# Designing a minibinder against a Bacteroidota response regulatory domain

A phenylalanine projects from a helix of this target, a response regulatory domain-containing protein from Bacteroidota. Around it lies a greasy patch rimmed by charges, with a β-strand nearby. All structures and outcomes here come from computational prediction and have had no experimental check.

Target sequence: MKTIKNMTLIDDDDIFVFLTKKAIESTSLVELIRVFGNGLDAINFLKEHREDLNALPEIILLDLSMPIMDGWQFLDQFTTLAPKIDKKITIYICSSSISPSDVELAKKNNLVSDYIIKPITKEKLIDLLKNIIEEI

Starting binder, 72 residues: SDEEQLEEMAELMIIIQKLKNSKDANNPRVRAKLAYYERKLRRLYEEFKEENGEDDDGDGGVKEYPLKSKSQ

The two are predicted to dock like this:
Amino acid sequence: MKTIKNMTLIDDDDIFVFLTKKAIESTSLVELIRVFGNGLDAINFLKEHREDLNALPEIILLDLSMPIMDGWQFLDQFTTLAPKIDKKITIYICSSSISPSDVELAKKNNLVSDYIIKPITKEKLIDLLKNIIEEI
Amino acid sequence: SDEEQLEEMAELMIIIQKLKNSKDANNPRVRAKLAYYERKLRRLYEEFKEENGEDDDGDGGVKEYPLKSKSQ
């Protein structure tokens, strides 16, 4: 039986993070959740651990609106970093924004696998987790 | 029960997101309703954490949540 060893949430909304963490726990498909409240802390972690494949996530849920470094700024930084990492990291944007421009911009970004409007349901979580598990 | 409390919080979050994304979001009555639900959600969340001994407030840095160990 396969599970996701490492999943990262990048989001400054403590209640959303809490509820999402509980939903992920209930799936029994994830072994570790790591949480960052802004894009800067997240990108610095990825840079520091770029050669530590066990510390790197398989999946990132990325919020757009955050302090210090927002989700778009994180993606810009990750575009530069991703070629230096010998591990596939799948990114889903998870945002409260229903803006057509945000959705279209996400669709054109080849690092982004899907745009999910908050809140994320347990059914949607299971779908995205199983897609990754099938690739492992 | 814990499950009912978590479900109530999730439902409130859905209501809040719908109000934020409403075409009427700038209407003062809608903004007041949004503020009411945001305060209610915050209160329920804080009460849930206090009742269940969950406290990860006040600490900076990365938070890690091991969910299960690999075993045979």

The binder lays two helices over the patch around target Phe18, while a short binder strand pairs with target Ile33 and Val35. Each step alters the working design, meaning the best binder so far. Changes always refer to binder residues.

## Step 1: p.Met13Tyr + p.Val62Ile + p.Leu67Ala

Met13, in the first helix, contacts target Ile15, Phe16, Leu19 and Pro119. Flanking the strand, Val62 meets target Arg34 and Phe36, and Leu67 meets target Glu25, Val30, Glu31 and Ile33.

Predicted affinity is higher, and this becomes the working design. Tyr13 adds a hydrogen bond to target Asp13, Ile62 reaches target Phe45, and Ala67 loses Glu25 but keeps its backbone bond to Glu31. Either addition could explain the gain.

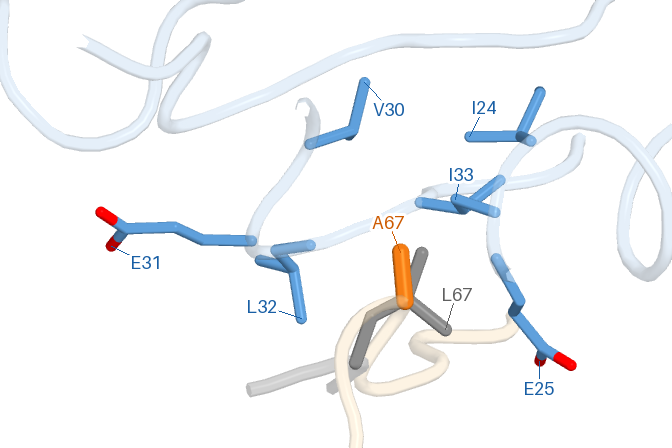
p.Leu67Ala beside target Val30, Glu31 and Ile33, with the old side chain gray, the new one orange and target residues blue. Throughout, dashed lines are the polar contacts of just the one model drawn; the discussion ignores those that don't recur across predictions.

## Step 2: p.Gly58Tyr + p.Lys63Tyr + p.Pro66Glu

Loop residue Gly58 and strand residue Pro66 only graze the target, while Lys63 bonds backbone to backbone with target Val35.

The result scores level with the working design, which stays. Tyr58 hydrogen-bonds to the backbone of target Asp11, Phe36 and Gly37, Tyr63 preserves the pairing, and Glu66 remains peripheral. Ordering a flexible loop may cost what the new contacts earn.

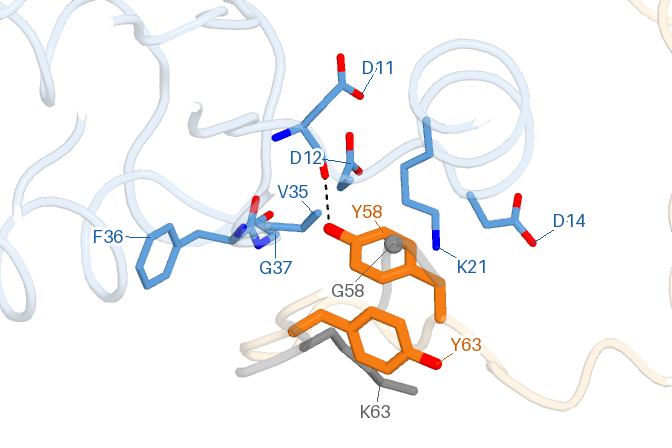
p.Gly58Tyr + p.Lys63Tyr near target Asp11, Val35, Phe36 and Gly37, with the old binder overlaid on the new pose.

## Step 3: p.Tyr45Asn + p.Gly61Ile

Tyr45, in the second helix, covers target Asp14, Ile15 and Phe18. Loop residue Gly61 brushes target Val35 and Phe36.

This pair is expected to reduce affinity sharply and is discarded. Asn45 retains only Ile15, Ile61 finds no lasting contact, and binder Arg42 loses its salt bridge to Asp14. Uncovering Phe18 is a likely cause, though losing glycine's flexibility may contribute.

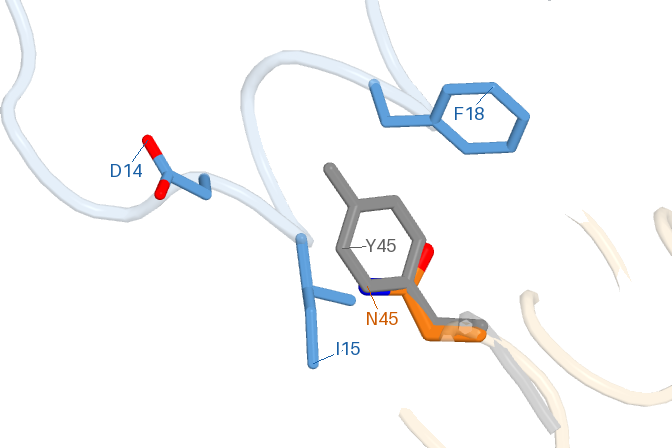
p.Tyr45Asn with target Asp14, Ile15 and Phe18.

## Step 4: p.Glu54Arg + p.Pro66Glu

Loop residue Glu54 rests on target Phe18 and pairs with target Lys22, whereas Pro66 hardly engages.

Predicted affinity is essentially unchanged, so neither change is kept. Arg54 gives up both contacts and Glu66 adds none. This salt bridge appears dispensable, perhaps because water competes for exposed charges.

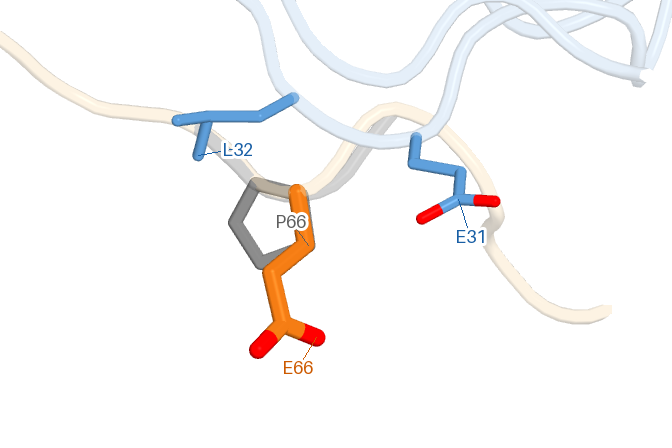
p.Pro66Glu near target Glu31 and Leu32.

## Step 5: p.Tyr13Arg + p.Asp56Thr

Tyr13 bonds to target Asp13 and lies against target Phe16, Leu19 and Pro119. Asp56, in the loop, has no stable partner.

The variant scores far below the working design. Arg13 forms a salt bridge with Asp13 but loses Pro119, and Thr56 stays free. A charge pair seems a poor replacement for a ring in these hydrophobic surroundings.

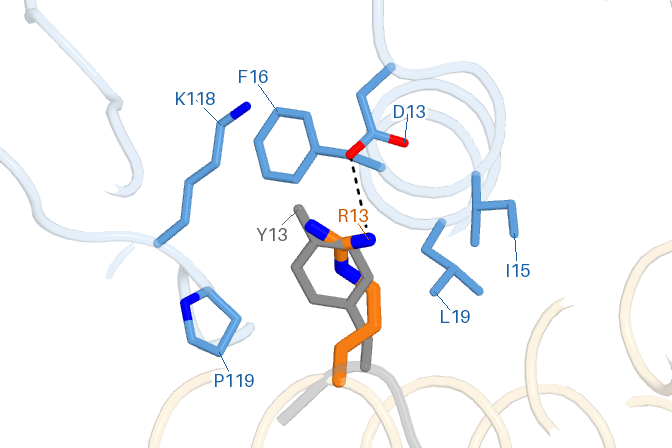
p.Tyr13Arg among target Asp13, Phe16, Leu19 and Pro119.

## Step 6: p.Asp56Pro + p.Asp59Gly + p.Ala67Leu

Neither loop aspartate holds the target steadily. Ala67 contacts target Val30, Glu31 and Ile33.

The score cannot separate the two designs, so Ala67 and both aspartates stay. Leu67 regains target Glu25, while Pro56 and Gly59 contribute little. Position 67 probably works through its backbone bond, which both residues supply.

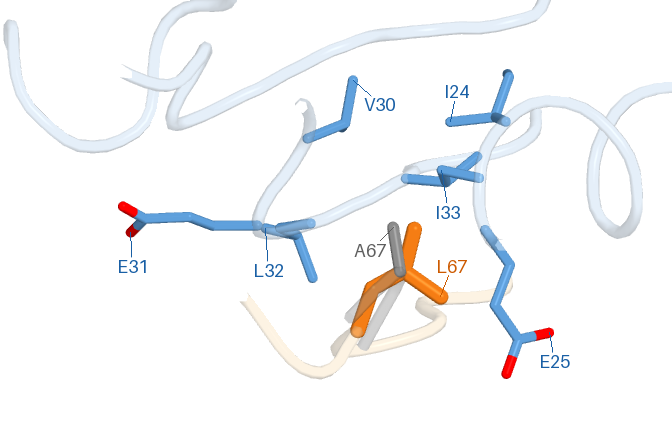
p.Ala67Leu beside target Glu25, Val30, Glu31 and Ile33.

## Step 7: p.Gly60Lys + p.Ile62Leu + p.Pro66Asp

Gly60 and Pro66 skim the surface, and Ile62 sits against target Arg34, Phe36 and Phe45.

Predicted affinity holds steady, and the working design stands. Leu62 keeps the same partners, while Lys60 and Asp66 remain marginal. Either aliphatic isomer apparently fits position 62.

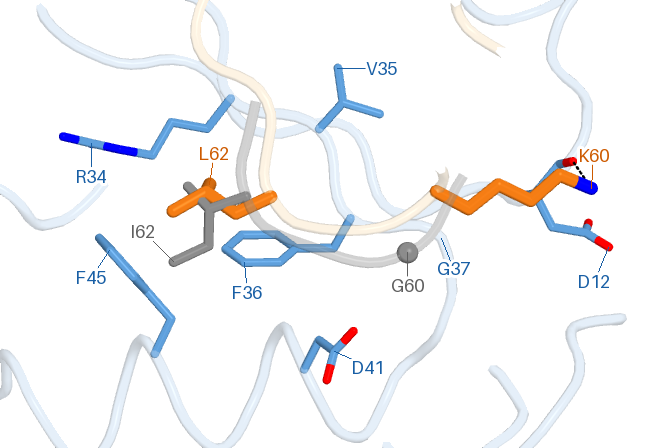
p.Ile62Leu + p.Gly60Lys near target Arg34, Phe36, Gly37 and Phe45.

## Step 8: p.Gln17His + p.Arg42Tyr

Gln17, in the first helix, hydrogen-bonds to target Ser96 and touches target Pro119. Arg42, in the second, pairs with target Asp14 and leans on target Ile15.

The combination is inferior by the score and is dropped. His17 only brushes Ser96, and Tyr42 only brushes Ile15. Both helices lose contacts, so the likely cost cannot be assigned to one.

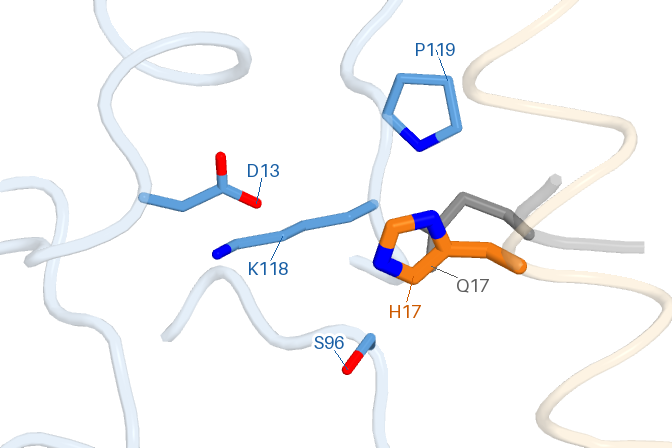
p.Gln17His near target Ser96 and Pro119.

## Step 9: p.Tyr45Ile + p.Phe48His + p.Glu64Lys

Tyr45 and its helix neighbour Phe48 both contact target Phe18. On the strand, Glu64 forms a salt bridge with target Arg34.

Predicted affinity is much lower, and the set is rejected. Ile45 and His48 still reach Phe18, but Lys64 turns to target Leu32, the pose moves, and binder Lys63 unpairs from target Val35. Smaller side chains over Phe18 and a charge reversal beside Arg34 are both plausible causes.

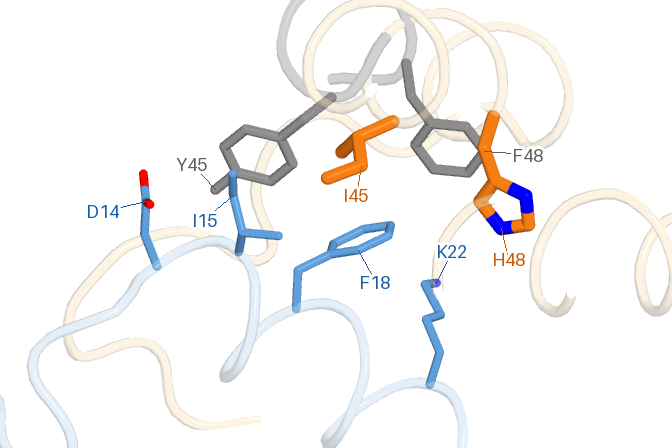
p.Tyr45Ile + p.Phe48His around target Ile15 and Phe18.

## Step 10: p.Ala10Ile + p.Leu41Asn

In the first helix, Ala10 scarcely reaches target Leu19. In the second, Leu41 rests on target Ile15.

The design scores about the same and is not adopted. Ile10 now contacts Leu19, while Asn41 nearly lets go of Ile15. A hydrophobic gain may be cancelling a hydrophobic loss.

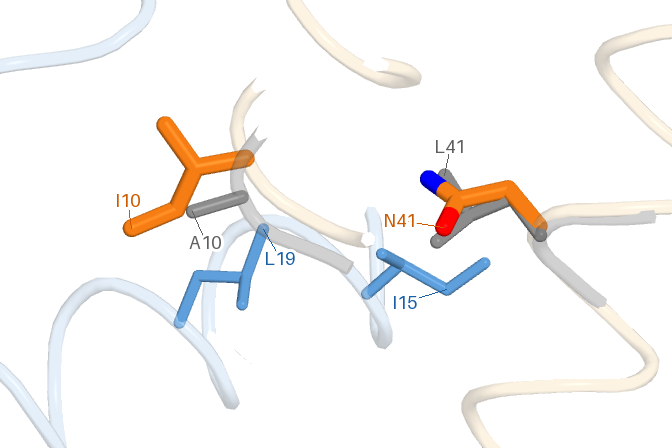
p.Ala10Ile + p.Leu41Asn with target Ile15 and Leu19.

## Step 11: p.Tyr45Arg + p.Lys63Glu + p.Glu64Tyr

Tyr45 covers target Asp14, Ile15 and Phe18, while Lys63 and Glu64 hold target Val35 and Arg34.

These changes are expected to reduce affinity and are not kept. Arg45 preserves its neighbours and forms a salt bridge with Asp14. In a displaced pose, Glu63 bonds to target Ile33 and pairs with target Lys21, but approaches the like-charged target Glu25. Tyr64 moves to target Leu32. The missing ring at 45 or the slipped strand could be responsible.

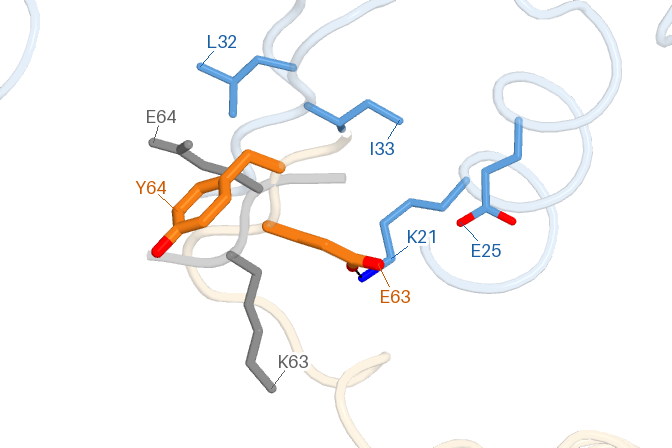
p.Lys63Glu + p.Glu64Tyr near target Lys21, Glu25, Leu32 and Ile33, with the old binder overlaid on the new pose.

## Step 12: p.Gly61Glu + p.Lys63Val + p.Glu64Trp

Gly61 is marginal, Lys63 pairs with target Val35, and Glu64 bridges to target Arg34.

No clear difference in predicted affinity emerges, so the working design remains. Val63 takes over binder Tyr65's contacts with target Lys21 and Ile33, while Glu61 and Trp64 touch only lightly. Strand slippage and loss of the Arg34 bridge thus seem tolerable, pointing suspicion in steps 9 and 11 toward the helix changes.

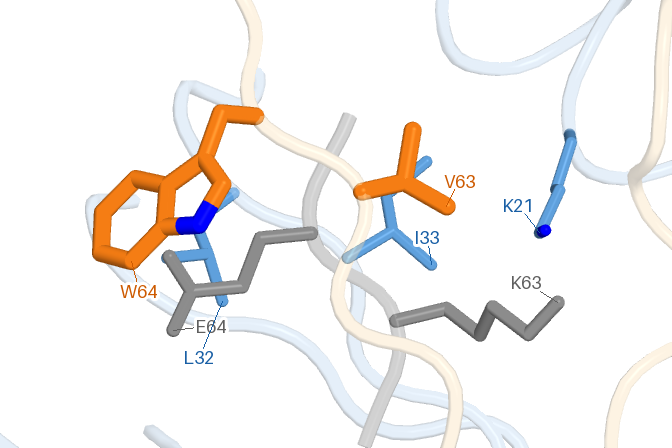
p.Glu64Trp + p.Lys63Val near target Lys21, Leu32 and Ile33, with the old binder overlaid on the new pose.

## Step 13: p.Gly58Ser + p.Lys68Asn

Gly58 lies loosely by target Asp11, Asp12 and Val35, and tail residue Lys68 by target Thr3, Val30 and Glu31.

The outcome is a near tie, and neither change carries forward. Ser58 makes no lasting contact, and Asn68 adds a backbone bond to Val30. A bond so near the mobile chain end may be worth little.

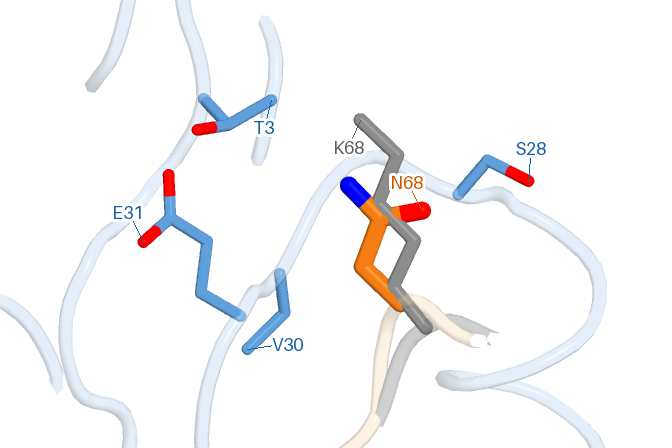
p.Lys68Asn near target Val30 and Glu31.

## Step 14: p.Ala10Val + p.Gln17Ile

Ala10 falls just short of target Leu19. Gln17 bonds to target Ser96 and touches target Pro119.

The pair is superior by the score and becomes the working design. Val10 reaches Leu19, and Ile17 lies against Ser96 without a hydrogen bond. Better nonpolar packing is the likely reason, consistent with step 10, though neither change is isolated.

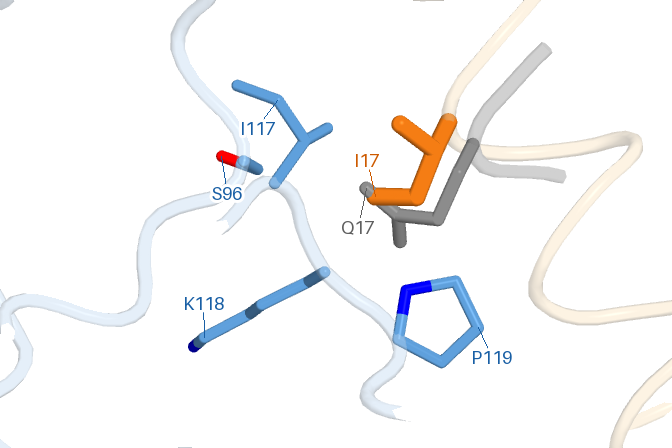
p.Gln17Ile near target Ser96 and Pro119.

## Step 15: p.Ile14Thr + p.Asp57Glu + p.Pro66Asp

Ile14, in the first helix, contacts target Pro119. Loop residue Asp57 now pairs with target Lys21, and Pro66 remains peripheral.

Predicted affinity is comparable, and the set is left behind. Thr14 keeps Pro119, Glu57 loses the bridge, and Asp66 adds nothing. Threonine's branched shape may suffice at position 14.

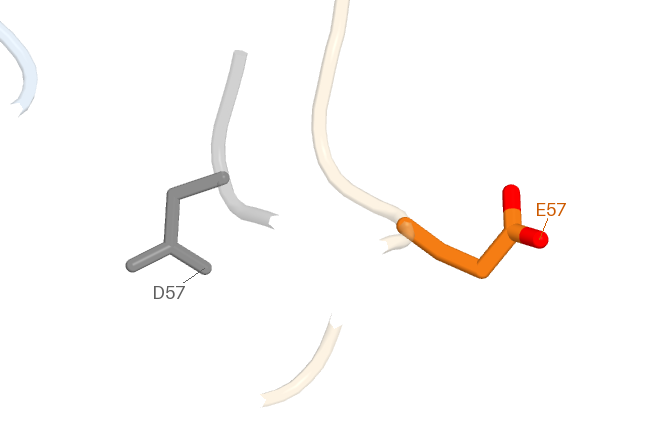
p.Asp57Glu, with the old binder overlaid on the new pose and no target residue close enough to draw.

## Step 16: p.Asp57Glu + p.Glu64Asp

Asp57 and Glu64 form salt bridges with target Lys21 and Arg34, respectively.

The swaps score on a par with the working design, which is retained. Both bridges survive, Glu57 also touches target Phe18, and Asp64 touches target Leu32. These acids appear insensitive to side-chain length.

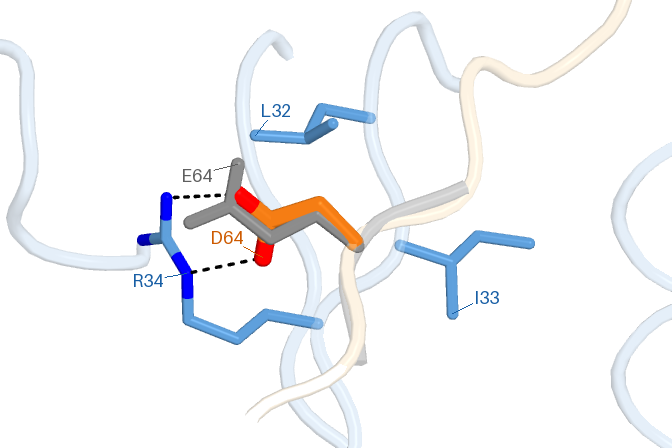
p.Glu64Asp beside target Leu32, Ile33 and Arg34.

## Step 17: p.Asp57Glu + p.Lys63Arg

Asp57 again starts paired with target Lys21, and Lys63 with the backbone of target Val35.

The changes are expected to leave affinity about where it is and are not adopted. Arg63 keeps the backbone bond, while Glu57 disengages. Its bridge comes and goes without consequence, suggesting a minor role.

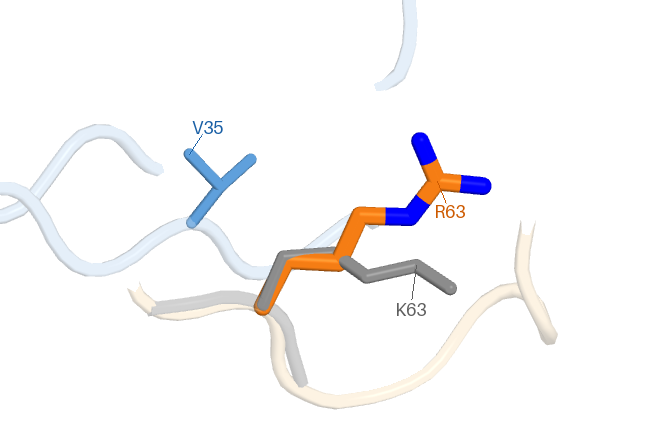
p.Lys63Arg beside target Val35.

## Step 18: p.Tyr13Glu + p.Glu54Arg + p.Glu64Ala

Tyr13 bonds to target Asp13 and contacts target Phe16, Leu19, Lys118 and Pro119. Glu54 and Glu64 pair with target Lys22 and Arg34.

This variant scores below the working design and is discarded. Glu13 loses Lys118 and Pro119 and brings negative charge close to Asp13. Both salt bridges vanish too, but steps 4 and 12 tolerate those losses separately, making position 13 the leading suspect.

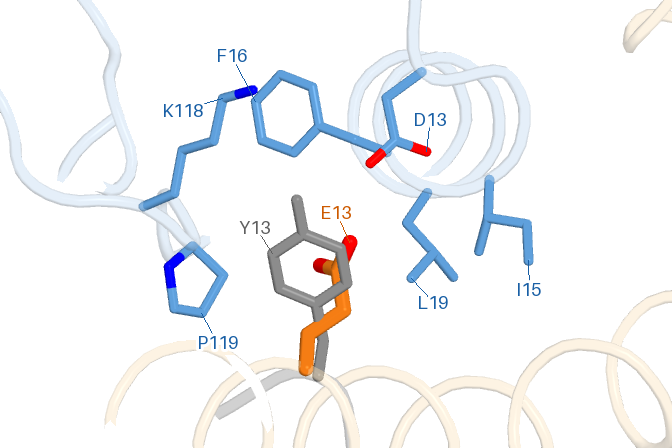
p.Tyr13Glu among target Asp13, Phe16, Lys118 and Pro119.

## The final design

The best design, from step 14, carries p.Ala10Val + p.Met13Tyr + p.Gln17Ile + p.Val62Ile + p.Leu67Ala. It scores above the start, and its interface is predicted with confidence.

Final sequence: SDEEQLEEMVELYIIIIKLKNSKDANNPRVRAKLAYYERKLRRLYEEFKEENGEDDDGDGGIKEYPAKSKSQ

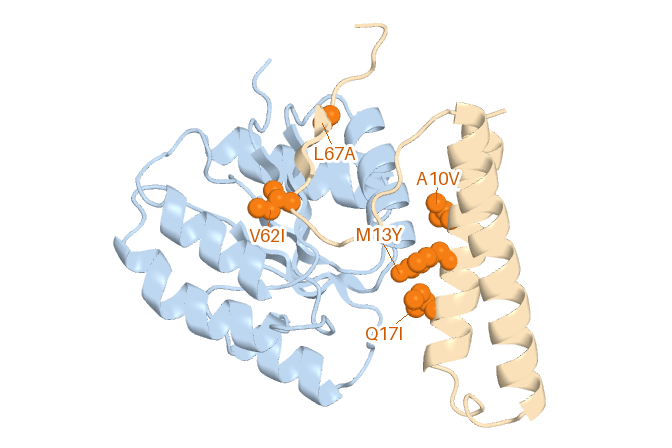
The final complex, with the target pale blue, the binder pale orange and side chains that differ from the start as orange spheres.

## What this target wants

The predictions favor nonpolar cover over target Ile15, Phe16, Phe18, Leu19 and Pro119. Tyrosines at binder positions 13 and 45 appear to carry this interface, the first also bonding to target Asp13. Every variant that replaces either fares worse, although always alongside other changes.

Around them, the favored arrangement has branched aliphatic residues at binder positions 10 and 17, Leu41 and Phe48 over the patch, and Arg42 facing target Asp14. The binder strand needs backbone pairing along target Glu31 to Val35 and accepts varied side chains, with isoleucine or leucine at binder position 62.

The predictions argue against putting charged residues at binder position 13 or shrinking Tyr45. Extra loop contacts and rim salt bridges bring little predicted benefit, and they do not appear to compensate for lost aromatic packing.